# Fitting a minibinder to a Bordetella trematum nucleotidyltransferase

A site that mixes tryptophan rings and small nonpolar patches with carboxylates and arginines poses a chemical problem: a binder must cover the greasy surfaces without stranding polar groups away from water. Here that site belonged to a predicted nucleotidyltransferase from Bordetella trematum, and the binder was a 78-residue helical miniprotein. All structures and binding outcomes were computed, not measured.

Target sequence: MPQPRGVDAQGRIAQLPDTPVPAPFDCLLKTAGDTLQQALGPSIHSLYVYGSVARGTARVGQSDLDLCLLLHTPATPAQQAQIDALRADLQTRCAGIVTKVDIDLGDAATALAPAHRLSWGYWLKHHCRCIAGPDLAARIAPFTPSRDIALAVNEGYDAALRSLATRIRRAGGDAALQKQAARQWIRATHILCAGDEPGWPQTLQDYADHCRRSHPALAAGLSFMLAQADTPDAPAESFARTLEGLLDTMQTLQAQQRRNAGARSP

Starting binder: PQFIRYYQQKYLESLLDNSKDPYVIQLSRFYYYYFDNEEFSEEKYLNFLRELKRQVGDPAHFEDLKALAYLAYKIMAN

Structure prediction before any mutation:
């Protein structure tokens, strides 16, 4: 039997490659680390890269630079404003190599809290590679596929996507927002099917394929959103209504799953 | 990632909801009104900041309020 995707031989979620980050991205990581350290100094706990650079699949001129910065304690509003300014400066300085610089911000105290094990702990362990400071992922055991992870990483998804639908209508259509919403919705479908078969999704297509197998009634919605993730050309009202209908369907399916899970419990 | 955006939003809302500063209360009303009921725009944000600066007067106090308002702006614009 072929090895299920996204898991190791013990059935745990696969870890990222350990190979060195290649040029020119290695230089960008050093620049980002030096810039953030110089500005924030002792407030920084650790810095991580995620996304295509972390996976070893980044392409010059096409990929983003995705960073996760942990301070020791929650960033003050002033620190958050400073970090966003540094992000914008890095984006200007890195133009031509990456198309965008993102800095996701958190703190080590929150990331280590048991209440955030399935969100921050999972994210740091399986999506992030430490590039500066103490690596919190070294203290975290690999995770096993579970629905609880999908629920934790997608917390707030319904409200966030309904907000995007509203913004898309108000803009009269917006390619970037439609692409963002399509990608986010496809990933959120994992809450319906995570852990119900061997494996763990690694790509957007993996999420869509798993959901289609588990919930064939969503097949048309998945095809629509995959197309919008690639070419976000639907009229604003059509996109927003489709998204809202899919969100309503997800809420119904989640409720049905909770009833079915309760019926199987001793 | 969605959970980080959710955490940041809840962190901002905690700062807004727990403050006794009348100017933070004013920011809280702006945030919840435009976040929940009307389409947010950069123009509305800049107008809010200009009016807040006029009311506050103290430059150091305004800089603290501006940093918090910027955090709210990032969440509303995203």
């Amino acid at each position: 039997m072929p090895q299920p995707r996204g898991v190791d031989a013990q059935g745990r979620i696969a870890q990222l490659p350990d190979t060195p980050v290649p040029a020119p991205f290695d230089c960008l990581l050093k620049t980002a680390g030096d810039t953030l350290q110089q500005a924030l100094g002792p407030s920084i706990h650790s810095l991580y890269v995620y996304g295509s650079v972390a996976r070893g699949t980044a392409r010059v001129g096409q990929s983003d630079l995705d960073l996760c910065l942990l301070l020791h304690t929650p960033a003050t509003p002033a620190q958050q404003a400073q970090i966003d300014a540094l992000r914008a400066d890095l984006q200007t300085r890195c133009a031509g190599i990456v198309t965008k610089v993102d800095i996701d911000l958190g703190d080590a105290a929150t990331a280590l809290a048991p209440a955030h094990r399935l969100s921050w702990g999972y994210w740091l362990k399986h999506h992030c590679r430490c590039i500066a400071g103490p690596d919190l992922a070294a203290r975290i055991a690999p995770f096993t596929p579970s629905r609880d992870i999908a629920l934790a990483v997608n917390e707030g998804y319904d409200a966030a996507l309904r907000s995007l639908a509203t913004r898309i209508r108000r803009a009269g259509g917006d390619a970037a927002l439609q692409k963002q919403a399509a990608r986010q919705w496809i990933r959120a479908t994992h809450i319906l099917c995570a852990g119900d078969e061997p494996g763990w999704p690694q790509t957007l297509q993996d999420y869509a394929d798993h959901c289609r197998r588990s919930h064939p009634a969503l097949a048309a919605g998945l095809s629509f959103m995959l197309a919008q993730a690639d070419t976000p050309d639907a009229p604003a009202e059509s996109f927003a209504r489709t998204l809202e209908g899919l969100l309503d369907t997800m809420q119904t399916l989640q409720a049905q799953q909770r009833r079915n899970a309760g019926a199987r419990s001793p | 990632p969605q959970f980080i955006r959710y955490y940041q939003q809840k962190y901002l809302e905690s700062l807004l909801d727990n403050s006794k500063d009348p100017y933070v209360i004013q920011l809280s009303r702006f945030y919840y009104y435009y976040f929940d009921n009307e389409e947010f725009s950069e123009e509305k944000y800049l107008n809010f900041l200009r009016e807040l600066k006029r009311q506050v007067g103290d430059p150091a106090h305004f800089e603290d309020l501006k940093a918090l308002a910027y955090l709210a702006y990032k969440i509303m614009a995203n």

Binder helix 1 initially set Phe3 and Ile4 against target Trp120, while helix 4 covered the target from Pro77 to Asp84. Every mutation was in the binder, and each variant was compared with its parent, the best design up to that point.

## The contact faces of helices 1 and 4

Mutating glutamine 8 to tyrosine in helix 1 made the modelled interface deteriorate sharply. Glutamine had only grazed target Gln80 and Leu105, whereas tyrosine pressed against both. Closer contact alone did not explain the loss, though the ring may have been too bulky.

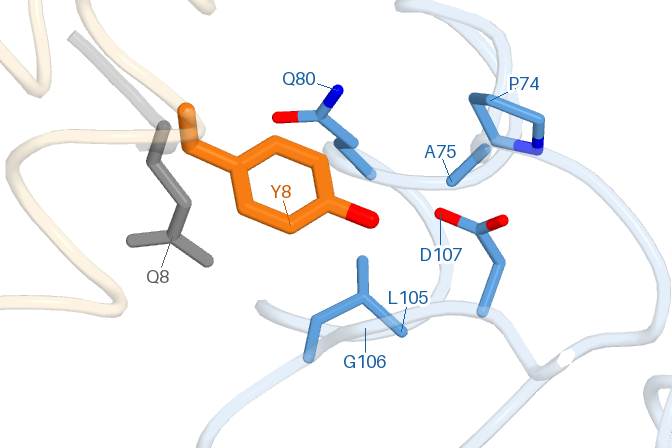
Glutamine 8 to tyrosine near target Gln80 and Leu105, with the old side chain gray, the new one orange and target residues blue. Each close-up shows one of several predicted models, with close polar atoms joined by dashes; the text counts only contacts that most of the models share.

Phenylalanine 3 to tyrosine in helix 1, with alanine 67 to isoleucine in helix 4, was computed to be strongly unfavorable. Phe3 had nestled among target Ser119, Trp120, Trp123 and Val153, and Ala67 against target Pro77 and Ala78. The variant could not be placed reliably; either enlargement might have spoiled a close fit.

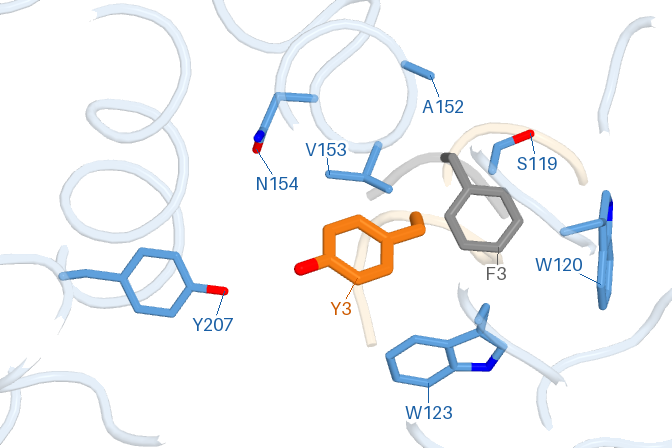
Phenylalanine 3 to tyrosine among target Ser119, Trp120, Trp123 and Val153.

## Helix 1 and the middle loop region

With asparagine 37 to serine, in the loop after helix 2, the modelled interface improved. Asparagine had lacked a stable partner, whereas Ser37 made a backbone hydrogen bond to target Arg170. The smaller side chain perhaps let the loop settle differently. This variant became the parent.

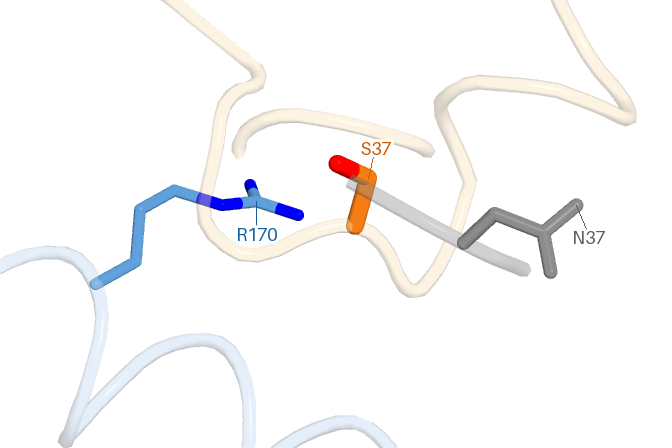
Asparagine 37 to serine beside target Arg170, with the old binder laid onto the new pose.

The modelled interface deteriorated when tyrosine 11 to alanine in helix 1 accompanied phenylalanine 40 to glutamate in the loop. Alanine lost the tyrosine's hydrogen bond to the backbone of target Ala75. Phe40 had rested against target Arg170, which glutamate scarcely reached despite its complementary charge. Either loss could have been responsible.

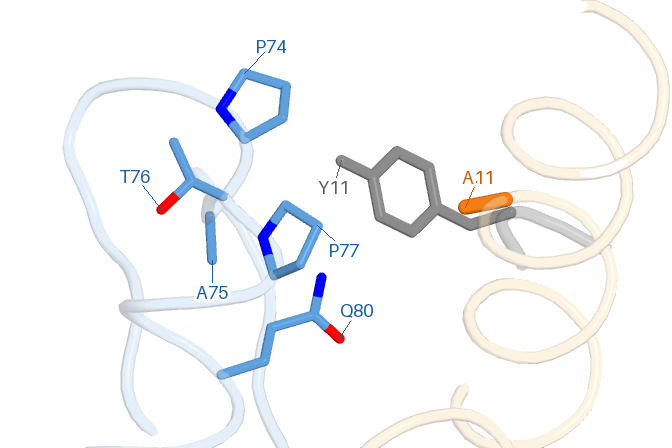
Tyrosine 11 to alanine near target Pro74, Ala75 and Pro77.

Pairing phenylalanine 3 to tyrosine with tyrosine 11 to phenylalanine was computed to be very unfavorable. One mutation added a hydroxyl beside the target's tryptophans, the other removed the hydroxyl available to target Ala75, and no dependable pose emerged. Both Tyr3 variants fared badly, suggesting a cost for burying a polar group, but neither isolated that mutation.

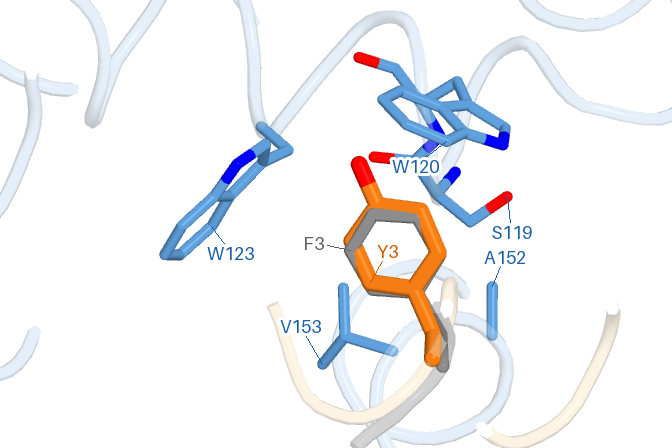
Phenylalanine 3 to tyrosine near target Trp120 and Trp123, with the variant laid onto the earlier design's pose.

Phenylalanine 35 to lysine, in helix 2, left the modelled interface about as good as before. A backbone hydrogen bond to target Arg170 gave way to a glancing contact with target Ser163. Gains elsewhere, including a backbone bond between binder Phe3 and target Val153, may have compensated. The parent was retained.

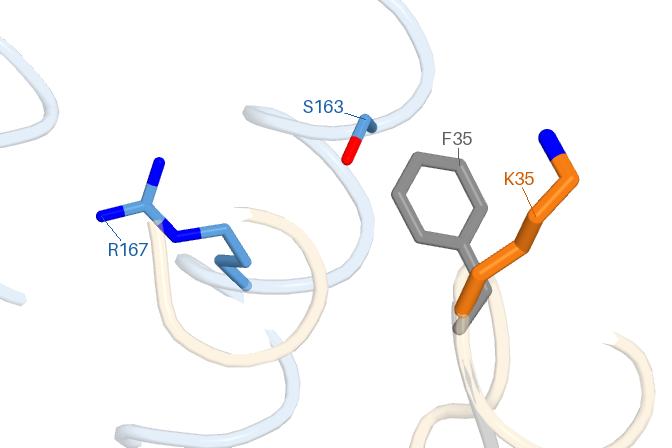
Phenylalanine 35 to lysine near target Ser163 and Arg167.

Tyrosine 6 to lysine in helix 1, together with phenylalanine 35 to aspartate, caused a large deterioration in the modelled interface. Tyr6 had covered target Glu155 and Gly156, but lysine met only Glu155, and Asp35 held no lasting contact. A new salt bridge from binder Glu39 to target Arg170 apparently could not offset these losses, whose separate costs remained unknown.

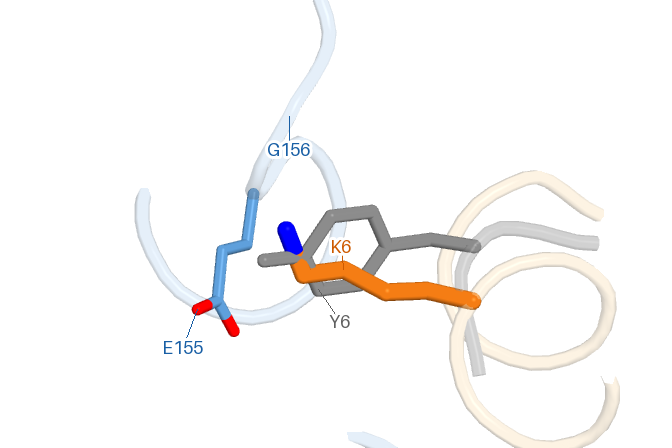
Tyrosine 6 to lysine beside target Glu155 and Gly156.

## The start of helix 1 and the chain ends

Two helix 1 mutations, isoleucine 4 to asparagine and tyrosine 7 to histidine, were jointly computed to be highly unfavorable. Ile4 had lain against target Asp104 and Trp120, while Tyr7 had touched target His116 and hydrogen-bonded to target Glu155. The variant's placement was uncertain, but losing a hydrophobic partner for the tryptophan was a plausible cause.

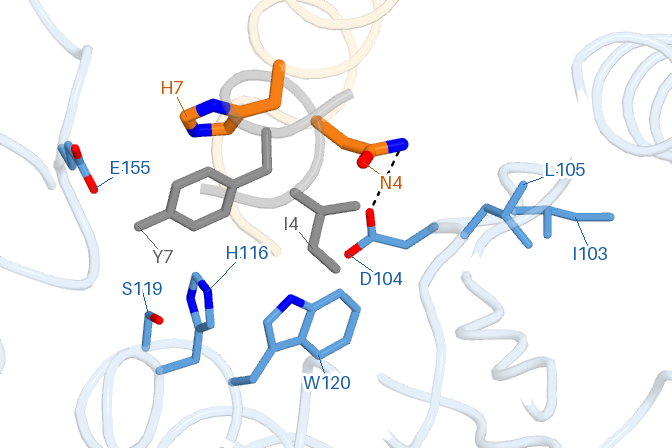
Isoleucine 4 to asparagine and tyrosine 7 to histidine near target Asp104, His116, Trp120 and Glu155.

At the N terminus, proline 1 to alanine was computed to be roughly neutral. Proline had contacted target Tyr50, Asp104 and Trp123. Alanine kept the Trp123 contact and made a backbone hydrogen bond to Asp104, apparently an even trade. Proline stayed in the parent.

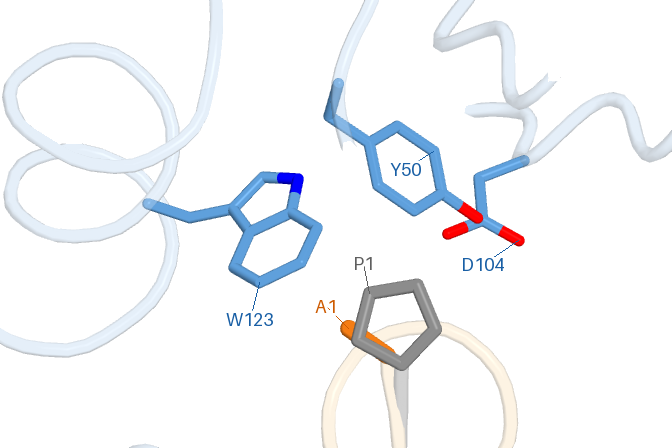
Proline 1 to alanine beside target Tyr50, Asp104 and Trp123.

The modelled interface also held level with glutamine 2 to asparagine in helix 1 plus asparagine 78 to glutamate at the C terminus. The shorter Asn2 lost hydrogen bonds to target Gln184 and the backbone of target Glu155, and residue 78 lost its backbone bond to target Arg167. The contacts did not explain why this cost so little. Neither mutation was kept.

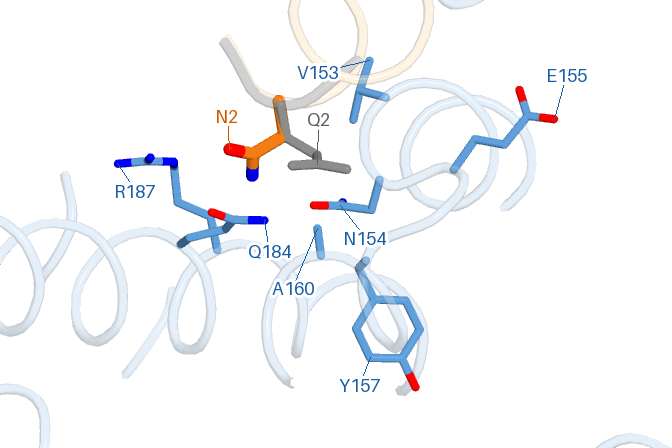
Glutamine 2 to asparagine near target Asn154, Glu155 and Gln184.

## Polar positions in the loop and helices

Serine 37 to glutamate made the modelled interface deteriorate. This loop position lost its backbone hydrogen bond to target Arg170, and the carboxylate found no lasting salt bridge. Serine had thus outperformed both asparagine and glutamate, suggesting that small size mattered more than complementary charge.

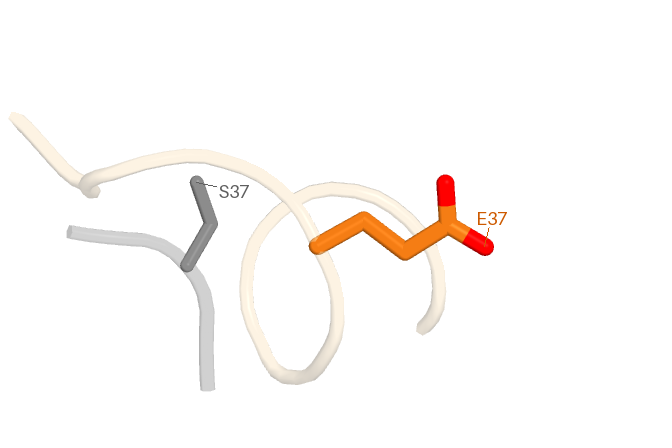
Serine 37 to glutamate, with the old binder laid onto the new pose and no target residue close enough to draw.

Tyrosine 7 to glutamine in helix 1, with alanine 77 to methionine in helix 4, was computed to be favorable. Gln7 exchanged the tyrosine's bond to target Glu155 for hydrogen bonds to target His116 and Trp120, a pairing that may suit an amide able to both donate and accept. Met77 only brushed target Arg167, as alanine had, along with target Arg170 and Leu177. Credit could not be divided, and both mutations entered the parent.

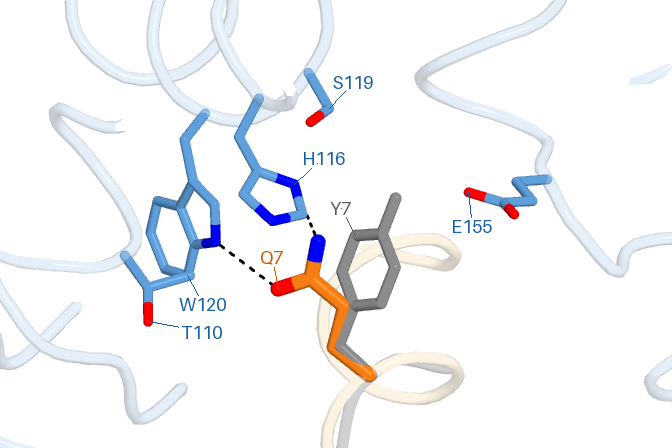
Tyrosine 7 to glutamine near target His116, Trp120 and Glu155.

Changing arginine 29 to aspartate in helix 2 made little computed difference. Neither residue engaged the target consistently, which probably explained the tolerance for reversed charge. The parent kept arginine.

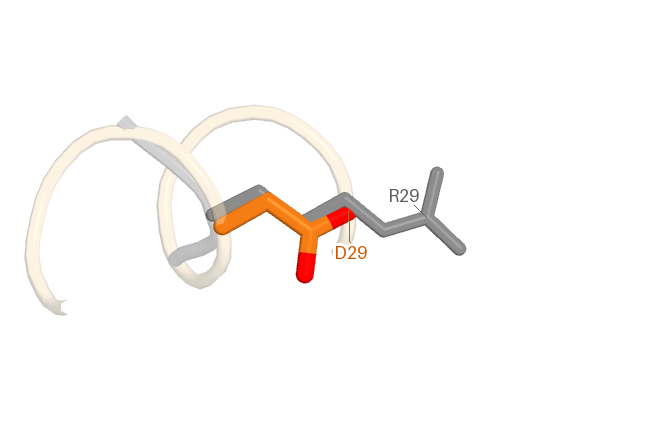
Arginine 29 to aspartate, with no target residue near enough to show.

## Helix 4 and the C terminus

After mutation of leucine 71 to valine in helix 4, the modelled interface improved. Leucine had leaned on target Gln80; valine met both Gln80 and Pro77, and binder Tyr11 gained contact with target Pro74. The shorter side chain may have allowed closer seating. Val71 was carried forward.

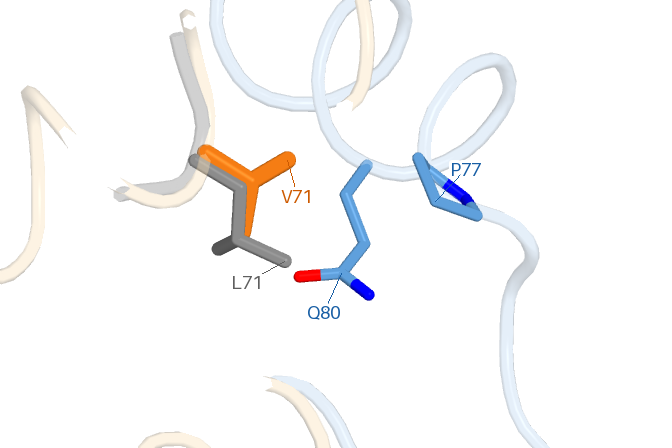
Leucine 71 to valine beside target Pro77 and Gln80.

Asparagine 78 to aspartate, at the C terminus, was computed to be neither favorable nor unfavorable. Its backbone hydrogen bond to target Arg167 faded to a light touch, while binder Asp36 gained a salt bridge to that arginine, possibly balancing the loss. The mutation was not adopted.

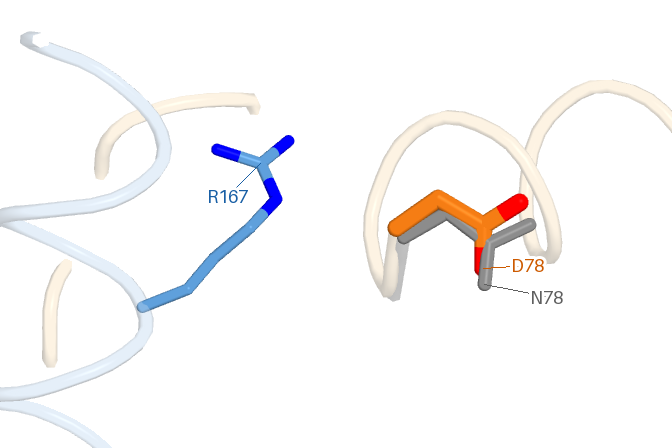
Asparagine 78 to aspartate beside target Arg167.

## The whole interface

The best design combined Gln7, Ser37, Val71 and Met77, and its confidently modelled interface was greatly improved over the start.

Final binder: PQFIRYQQQKYLESLLDNSKDPYVIQLSRFYYYYFDSEEFSEEKYLNFLRELKRQVGDPAHFEDLKALAYVAYKIMMN

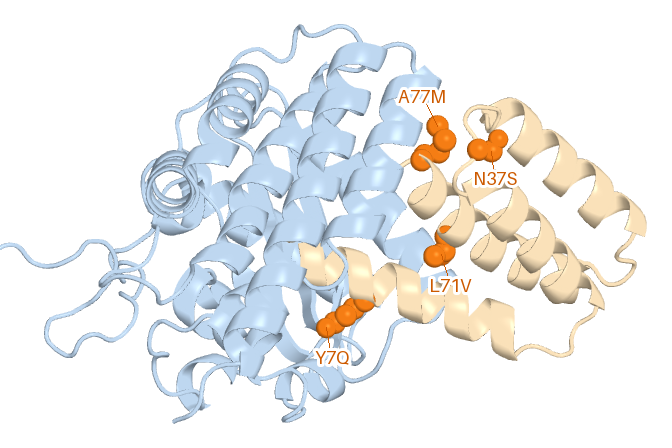
The final complex, with the target pale blue, the binder pale orange and side chains that differ from the start as orange spheres.

The predictions favored a binder with nonpolar Phe3 and Ile4 against the target's tryptophan patch, tyrosines at 6 and 11, and an aromatic ring at 40, although all this evidence came from paired mutations. They also favored a small serine at 37, a compact valine at 71, and a hydrogen-bonding glutamine at 7 alongside Met77. Binder Ala67, Leu68 and Tyr70 covered the target helix bearing Pro77, though the latter two were never varied.

The models argued against tyrosine at 8 and glutamate at 37 and, less certainly, against added polarity at 3 or 4. Acidic substitutions near the target's arginines brought no predicted gain, and the best design hydrogen-bonded to target Arg167 and Arg170 through its backbone.